User: The target is a PilZ domain-containing protein from Pontibacillus.

Target sequence: MYYKRNEPFRYTFGTPISGVIQKAESEKEPHTYEAKILDLSQHGAKIEVVHTEKWDSDTPVLIQFTLLEEEFVANGIVKWHKLLGSTHLYGLDLETSEEWRKSLINTLKQVARNNL

Starting antibody Fv, numbered sequentially along each chain: VH: EVQLVESGPALVKPTQTLTLTCSFSGFSLSDSMDAISWIRQPPGKALEWLALILVYKKYSYITYSSSLKTRLTISKDTSKSQVVLTMTNMDPVDTATYYCARNRLSSGRSGYGIDLWGRGTLVTVSS VL: QPVLTQPPSASGTPGQRVTISCSGSSSIFSKYGVSWYQQVPGTAPKLLIYGSTKRASGVPDRFSGSKSATSASLAISGLQSEDEADYYCAAGTVSGFLAVVFGGGTKLTVL

In silico complex, binder last:
């Protein structure tokens, strides 16, 4: 383990990863936002979104991003929010499968080895 | 075992609303990254994706084709393991085979893979 | 709005290598994997390739996929008569989360 032993590790990107996020909606198509992913772990993400609304805690979301040509999609919920100027910062809890988590960790290990 | 079956009318008159049901078995939508899509194909023509529903707990994530979204509604009936598509104001150009299919969104090397297809149901729109 | 463009037809003789292209925007191909489907006339489509390069279960290794910034390719090596079918690419789009768009399809004829 290149980051932390015996702990779920959280990887902080030097340059944020671009992704997309949307809020769950009943009976209508939700709006899709561009997100900047600041850090990731097996069960969480910290993201920035520029949008006109504010998502409160427990807002259900769906996030998608690509890392080293690997595509990741996860359900999640907003755990906390901060407003930084015009940018919304969200902490997300992600609901992920074991296979998704293994792929993420393997991909993040490659990111760390390739540290560009 | 894992199966999708489309049902609905074979014939619809212009202006009527089409209702199609996808009955699925062998998997659950509520706790998976699997979703149900509807795709259609006019005779001799290309595939056209219509809509997708992903169910997570009490929430749904729904997306419609941008060109048809004002005519489409997708919903779930969790008690019957069914997904329902309605399409309003049918026209003869909407004559097509309609498929329900499973989108596989899980695992770290996934793209949008539609890995399980129903046999399709032909809907003819004619006066 | 997003369009995936495929040639309407392709052909080859048994044993040849054939490629089928799928052109799209960099905003799609930088964010989304490409999938490929085979459809024998009168049947439902069958997934061949997902994630741009991964073969679905049971698909022979003579089928392969690749992707660049604005295009994707399906390659079929060792062409066989049973490969005669329609082939579709598909990808996600920025117009909606999990939205899918199909290419126009390519009819492959084995001569």
């Amino acid at each position: 383990m290149y980051y932390k032993r015996n702990e779920p590790f959280r990887y902080t990107f030097g340059t944020p990863i671009s992704g997309v996020i949307q809020k769950a909606e009943s009976e209508k198509e939700p709006h899709t936002y561009e997100a900047k992913i600041l850090d990731l772990s097996q069960h969480g993400a910290k993201i920035e979104v520029v949008h006109t609304e504010k998502w409160d805690s427990d807002t259900p979301v769906l996030i998608q991003f690509t890392l080293l040509e690997e595509e990741f999609v996860a359900n999640g919920i907003v755990k906390w929010h901060k407003l930084l100027g015009s940018t919304h910062l969200y902490g997300l809890d992600l609901e992920t499968s074991e296979e998704w988590r293994k792929s993420l960790i393997n991909t993040l290990k490659q990111v760390a080895r390739n540290n560009l | 075992e894992v199966q999708l079956v489309e049902s609905g009318p074979a014939l619809v008159k212009p202006t009527q609303t089409l209702t199609l049901t996808c009955s699925f078995s062998g998997f659950s939508l509520s706790d998976s990254m699997d979703a149900i899509s509807w795709i259609r194909q006019p005779p001799g023509k290309a595939l056209e994706w219509l809509a997708l529903i992903l169910v997570y707990k009490k929430y749904s994530y729904i997306t419609y084709s941008s060109s048809l979204k004002t005519r489409l509604t997708i919903s779930k009936d969790t008690s019957k393991s069914q997904v329902v598509l309605t399409m309003t104001n049918m026209d003869p150009v909407d004559t097509a085979t309609y498929y329900c299919a499973r989108n596989r969104l899980s695992s770290g090397r996934s793209g949008y893979g539609i890995d399980l297809w129903g046999r399709g149901t032909l809907v003819t729109v004619s006066s | 709005q997003p369009v995936l463009t495929q040639p309407p037809s392709a052909s080859g003789t048994p044993g040849q290598r054939v490629t089928i292209s799928c052109s799209g925007s960099s905003s799609i191909f930088s964010k989304y994997g490409v999938s490929w489907y085979q459809q024998v006339p009168g049947t439902a489509p069958k997934l061949l390739i997902y994630g741009s390069t991964k073969r679905a279960s049971g698909v022979p290794d003579r089928f392969s996929g690749s992707k660049s910034a604005t295009s994707a390719s399906l390659a079929i090596s060792g062409l066989q008569s049973e490969d005669e079918a329609d082939y579709y690419c598909a990808a996600g789009t920025v117009s909606g989360f999990l939205a899918v768009v199909f290419g126009g399809g390519t009819k492959l004829t084995v001569l």

Reply: All structures and outcomes here are computed predictions, untested by experiment.

User: The first step changes VL Ser95 to Tyr and VL Phe97 to Leu. Ser95 has no stable contact; Phe97 lies against target Val20, Gln22 and Leu62 through Gln64. Would this variant be preferred over the start?

Reply: No; neither is predicted to bind better, so the start stays. VL Leu97 covers much the same patch and VL Tyr95 grazes target Glu29, suggesting the patch needs no aromatic ring.

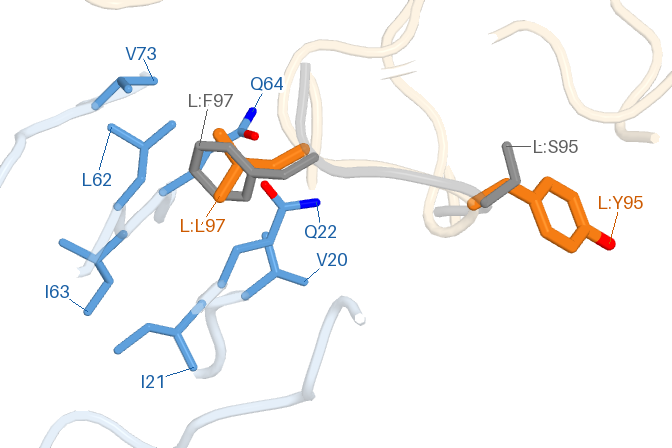
VL Phe97 to Leu and Ser95 to Tyr, old side chains gray and new orange, with target residues including Val20 and Leu62 in blue. Each close-up shows one of several predicted models, with close polar atoms joined by dashes; the text follows the consensus of the predictions, so the two can differ.

User: VH Tyr56 contacts target Asn75 and Glu95; VH Ser60 brushes target Glu25. Does changing Tyr56 to Asp and Ser60 to Asn strengthen the hold?

Reply: No, predicted binding stays roughly level. VH Asp56 hydrogen-bonds to target Asn75, and VH Asn60 to the target's Ser26 backbone, perhaps offsetting the lost ring.

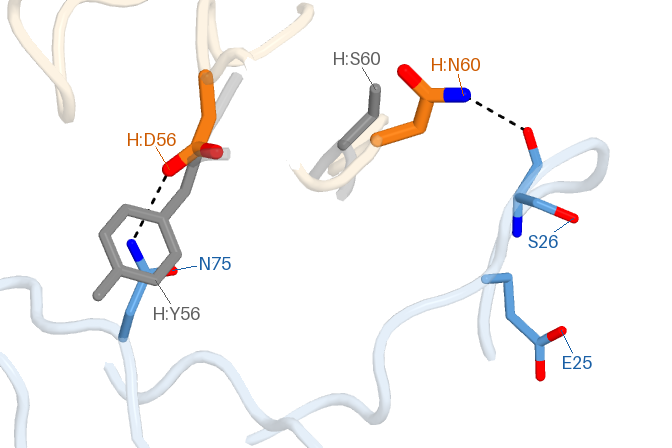
VH Tyr56 to Asp and Ser60 to Asn, the old binder overlaid on the new pose, with target Glu25, Ser26 and Asn75.

User: VH Tyr59 rests on target Ala24 and Pro60, VL Phe97 on the target's Val20 patch. Is changing both to Leu a downgrade?

Reply: No, a predicted upgrade, and the new running best. Both leucines keep their largely nonpolar patches, while the VH Ile62 and VL Leu98 backbones gain hydrogen bonds to target Gln22 and Gln64, respectively. Smaller side chains may let the loops settle closer, though neither substitution is isolated.

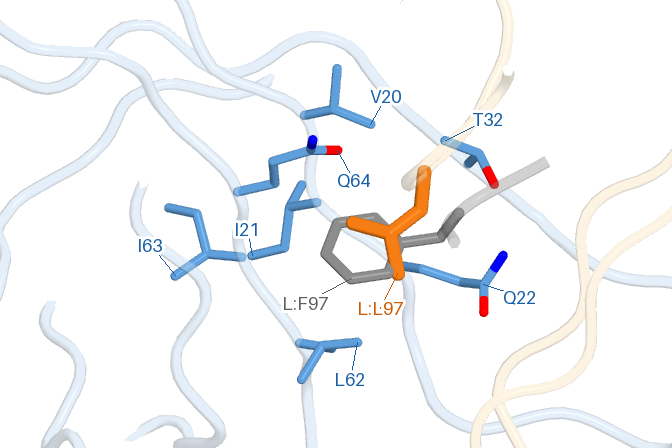
VL Phe97 to Leu, with target Val20, Leu62 and Gln64.

User: Next come VH Tyr56 to Ala, VH Ser110 to Met and VL Leu97 to Phe. The old residues touch target Glu95, Glu71 and Val20, respectively. Would this be preferred?

Reply: No, the running best is predicted to bind better. VL Phe97 packs broadly, but VH Ala56 and Met110 hardly reach the target. The pose shifts and VH Lys57 loses its salt bridge to target Glu95, which may contribute.

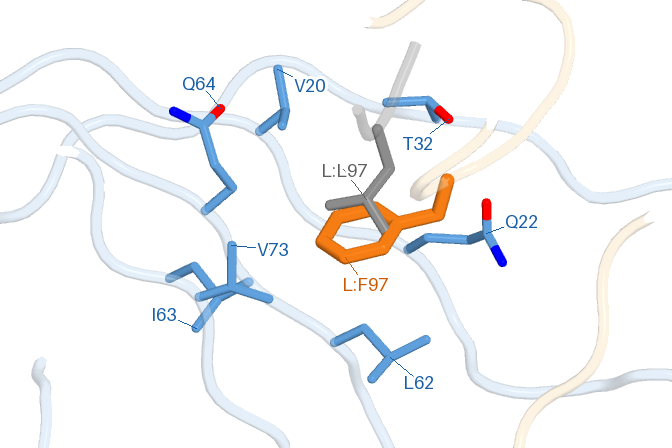
VL Leu97 to Phe, with target Val20, Leu62 and Val73.

User: VL Val94 skims target Val20; VL Leu97 sits against target Val20, Leu62 and Gln64. Does changing Val94 to Asp and Leu97 to Trp strengthen binding?

Reply: No, predicted binding is far weaker. No reliable pose emerges, so contacts cannot explain it; excess bulk or a charge beside a nonpolar patch are possibilities.

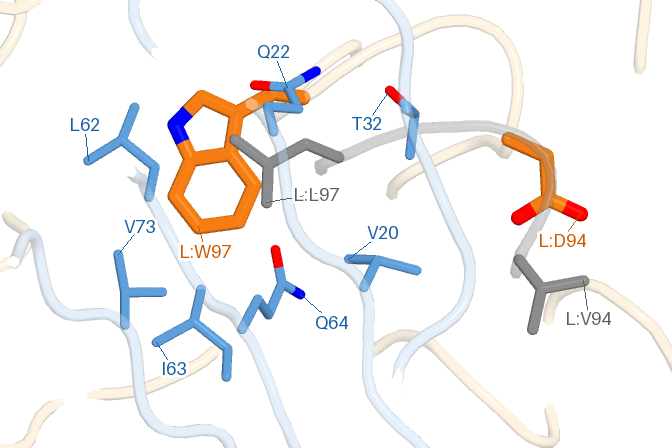
VL Leu97 to Trp and Val94 to Asp, with target Val20, Leu62 and Gln64.

User: VH Ser60 grazes target Ala24 and Glu25; VL Leu98 holds target Gln64 through packing and a backbone hydrogen bond. Is Ser60 to Trp with Leu98 to Tyr a downgrade?

Reply: Yes, a large predicted downgrade. The binder cannot be placed with confidence, so crowding by the rings is only a guess.

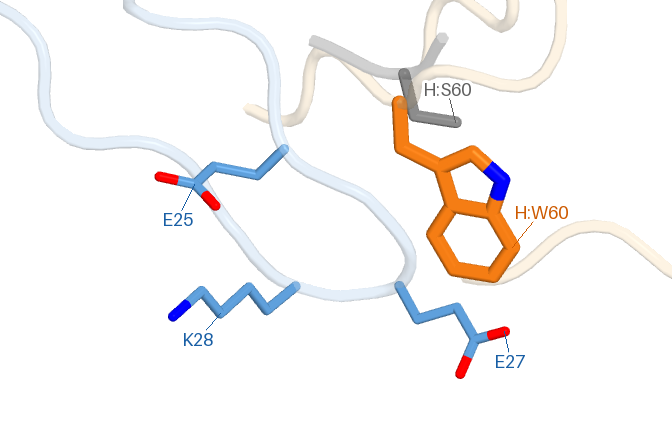
VH Ser60 to Trp, with target Glu25, Glu27 and Lys28.

User: This step changes VL Lys31 to Ser, Tyr32 to Lys and Gly96 to Ile. Lys31 contacts target Ser18 and Thr66 and pairs with target Glu34; the others make glancing contacts. Would this be preferred?

Reply: Yes, it is predicted to bind better, and all three carry forward. VL Ser31 keeps the backbone bond to target Thr66, VL Lys32 forms a salt bridge with target Glu71, and VL Ile96 brushes target Val20. The new charge pair, plus a bond from VH Ser107 to target Glu99, may outweigh lost bridges to target Glu34 and Glu70.

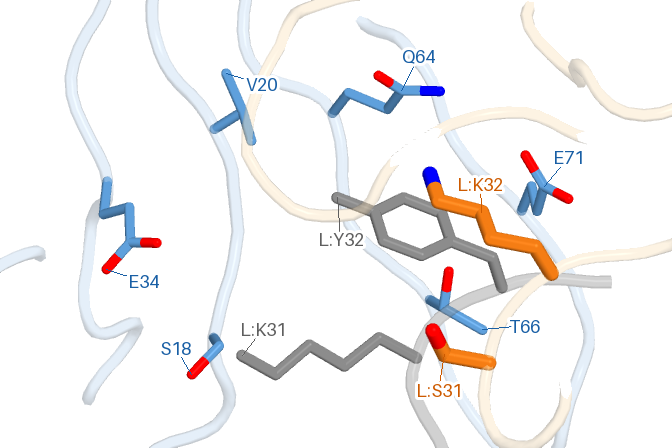
VL Lys31 to Ser and Tyr32 to Lys, with target Glu34, Thr66 and Glu71.

User: VL Thr93 has no lasting contact, and VL Val94 skims target Val20. Does changing Thr93 to Asp and Val94 to Pro strengthen the hold?

Reply: Yes, predicted binding strengthens, making this the running best. Neither gains contacts, but the VL Leu97 backbone now bonds to target Thr32. Proline restricts backbone motion, so a better-shaped loop is plausible.

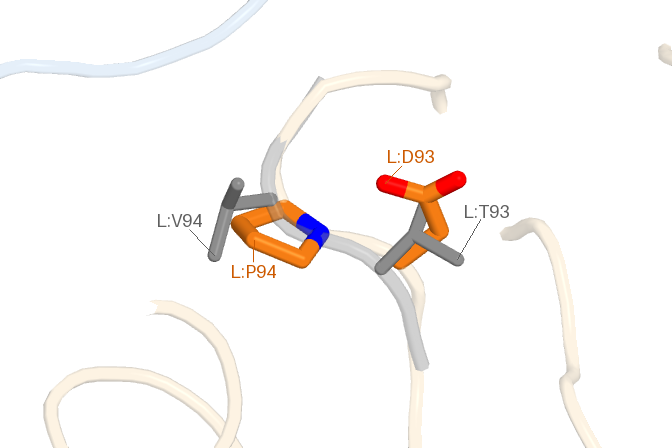
VL Val94 to Pro and Thr93 to Asp, with no target residue near enough to draw.

User: VH Leu59 rests on target Ala24 and Pro60, VL Ser95 grazes target Val20, and VL Leu97 covers target Val20, Gln22 and Leu62. Is combining Leu59 to His, Ser95 to Gly and Leu97 to Asp a downgrade?

Reply: Yes, a large one in the predictions. VH His59 keeps its partners and VL Gly95 has none. VL Asp97 bonds to target Gln22 but leaves target Val20 and Leu62, which probably suit a charge poorly. The VH Lys57 salt bridge also disappears.

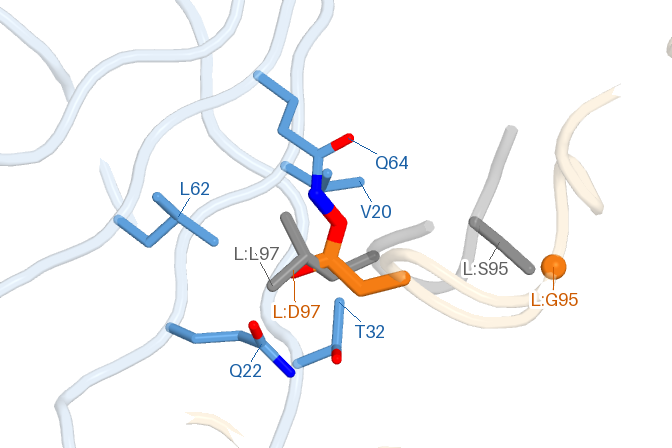
VL Leu97 to Asp and Ser95 to Gly, with target Val20, Gln22 and Leu62.

User: VH Tyr61 nestles among target Lys23, Ala24, Val61 and Leu62; the VH Gly108 backbone bonds to target Val73 and Trp100; VL Ser31 holds target Thr66. Would Tyr61 to Trp, Gly108 to Thr and Ser31 to Gly be preferred?

Reply: No, the running best is predicted to bind far better. VH Trp61 packs widely and VL Gly31 keeps its bond, but VH Thr108 trades backbone bonds for packing against target Glu99 and Ser103. VH Ser60 and Ile62 lose backbone bonds too, suggesting that bulk disrupts close pairing.

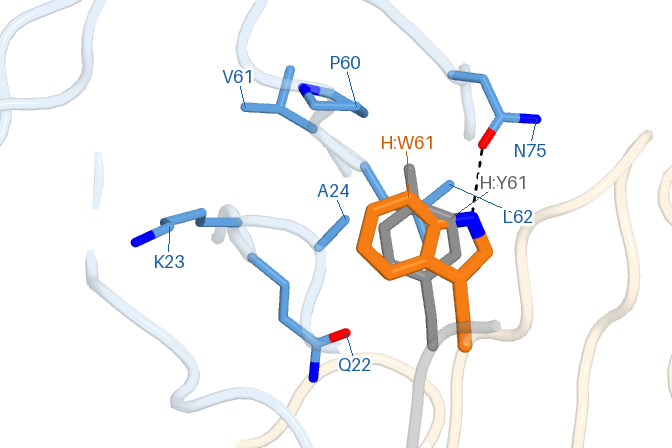
VH Tyr61 to Trp, with target Lys23, Leu62 and Asn75.

User: VH Ser107 bonds to target Glu99, and VL Leu98 to target Gln64. Does changing both to Phe strengthen binding?

Reply: No, modelled binding is much weaker. VH Phe107 merely leans on target Glu99, and VL Phe98 moves to target Val73. Losing those hydrogen bonds, and others nearby, is the likely cost.

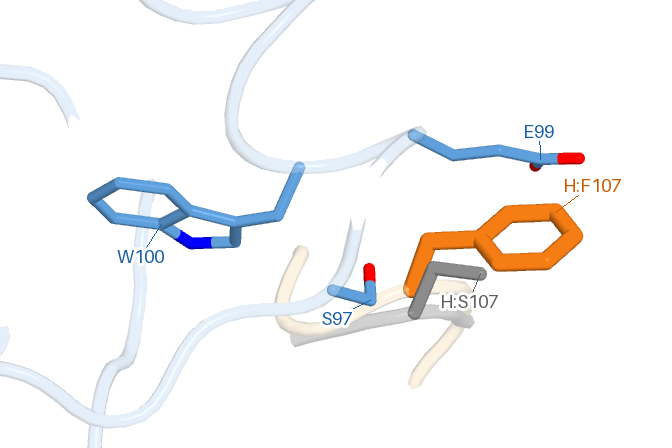
VH Ser107 to Phe, with target Ser97, Glu99 and Trp100.

User: VH Arg109 forms a salt bridge with target Glu70 and contacts target Glu71, Phe72 and Ser103; VH Ser110 bonds to target Gln64 and Glu71. Is changing both to Tyr a downgrade?

Reply: Yes, a steep predicted downgrade. VH Tyr109 finds no stable partner, and VH Tyr110 only rests against target Glu71. This acidic stretch probably favors positive charge and compact hydrogen-bond donors.

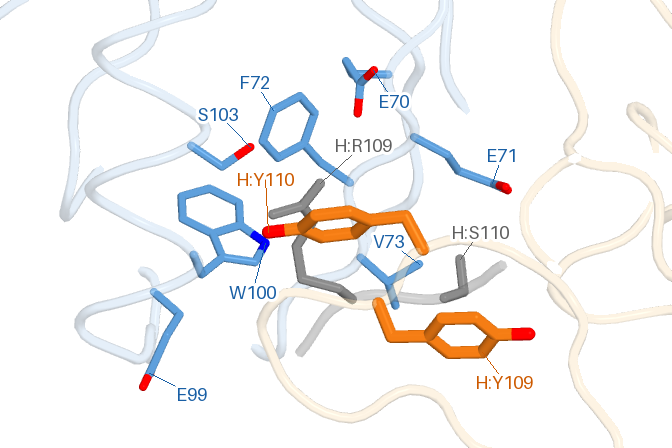
VH Arg109 to Tyr and Ser110 to Tyr, the old binder overlaid on the new pose, with target Glu70, Glu71 and Phe72.

User: VL Lys32 pairs with target Glu71, and VL Leu98 holds target Gln64. Would Lys32 to Thr with Leu98 to Gln be preferred?

Reply: No, the running best is expected to bind far better. Both new residues only skim the target. Losing the salt bridge and backbone bond probably outweighs a regained bridge from VL Lys54 to target Glu70.

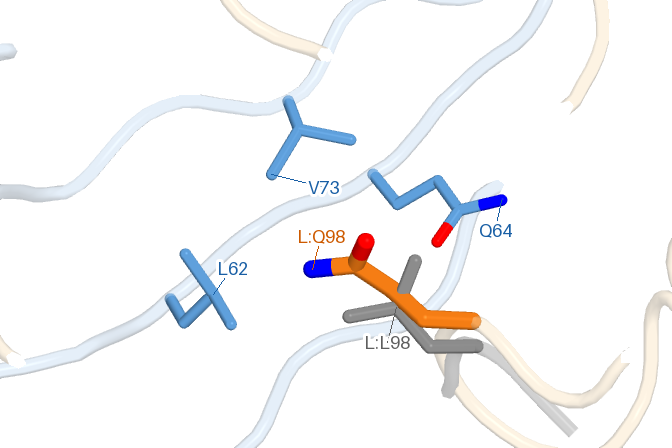
VL Leu98 to Gln, with target Leu62, Gln64 and Val73.

User: VH Leu59 covers target Ala24 and Pro60; VL Ile96 brushes target Val20, Thr32 and Gln64. Does changing Leu59 to Lys and Ile96 to Thr strengthen the hold?

Reply: No, predicted binding weakens. Both keep their partners, though VL Leu97 loses its bond to target Thr32. Polar replacements may suit these spots less well.

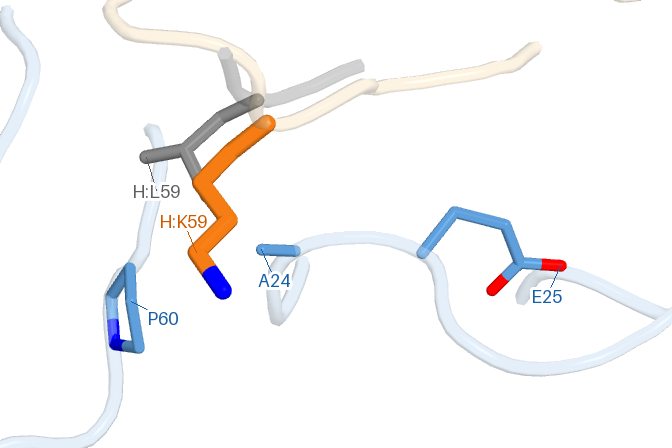
VH Leu59 to Lys, with target Ala24, Glu25 and Pro60.

User: VL Ser31 holds target Thr66, while VL Thr53 has no regular partner. Is Ser31 to Lys with Thr53 to Ser a downgrade?

Reply: No, a predicted lateral move, so the running best stays. VL Ser53 remains unengaged, and VL Lys31 keeps the backbone bond, which apparently depends little on the side chain.

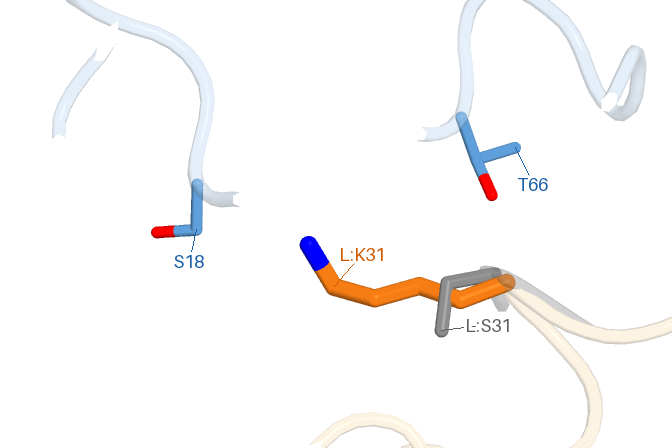
VL Ser31 to Lys, with target Ser18 and Thr66.

User: Which design is best overall, and what does this target want?

Reply: The best carries VH Tyr59 to Leu, plus VL Lys31 to Ser, Tyr32 to Lys, Thr93 to Asp, Val94 to Pro, Gly96 to Ile and Phe97 to Leu. It is predicted to bind far better than the start, with a confidently modelled interface.

Final design: VH: EVQLVESGPALVKPTQTLTLTCSFSGFSLSDSMDAISWIRQPPGKALEWLALILVYKKLSYITYSSSLKTRLTISKDTSKSQVVLTMTNMDPVDTATYYCARNRLSSGRSGYGIDLWGRGTLVTVSS VL: QPVLTQPPSASGTPGQRVTISCSGSSSIFSSKGVSWYQQVPGTAPKLLIYGSTKRASGVPDRFSGSKSATSASLAISGLQSEDEADYYCAAGDPSILLAVVFGGGTKLTVL

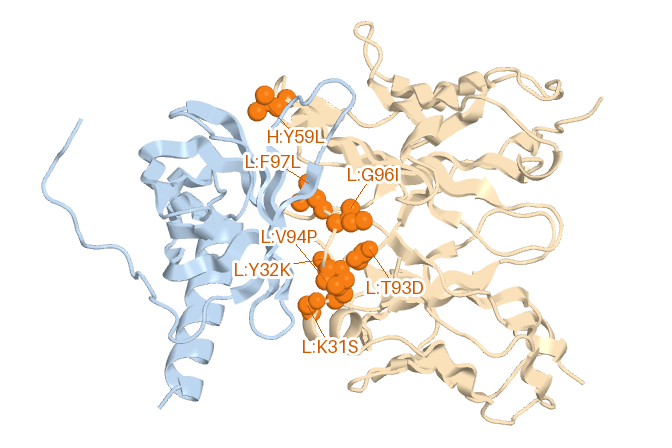
The whole final complex, target pale blue and binder pale orange, with side chains differing from the start as orange spheres.

The predictions favor medium-sized nonpolar side chains on the target's nonpolar patches: VH Leu59 against target Ala24 and Pro60, and VL Leu97 against target Val20 and Leu62, with VH Tyr61 packing alongside. They favor positive charges facing the target's glutamates: VH Lys57 at Glu95, VH Arg109 at Glu70 and VL Lys32 at Glu71. Small polar VH Ser107 and Ser110 supply hydrogen bonds, as do the backbones of VH Gly108 and VL Leu98.

They disfavor added bulk across VH 107 to 110, charge at VH 59 or VL 97, tryptophan at VH 60, VH 61 or VL 97, and the tested replacements of VL Leu98. Since every step combines substitutions, each single-position preference remains an inference.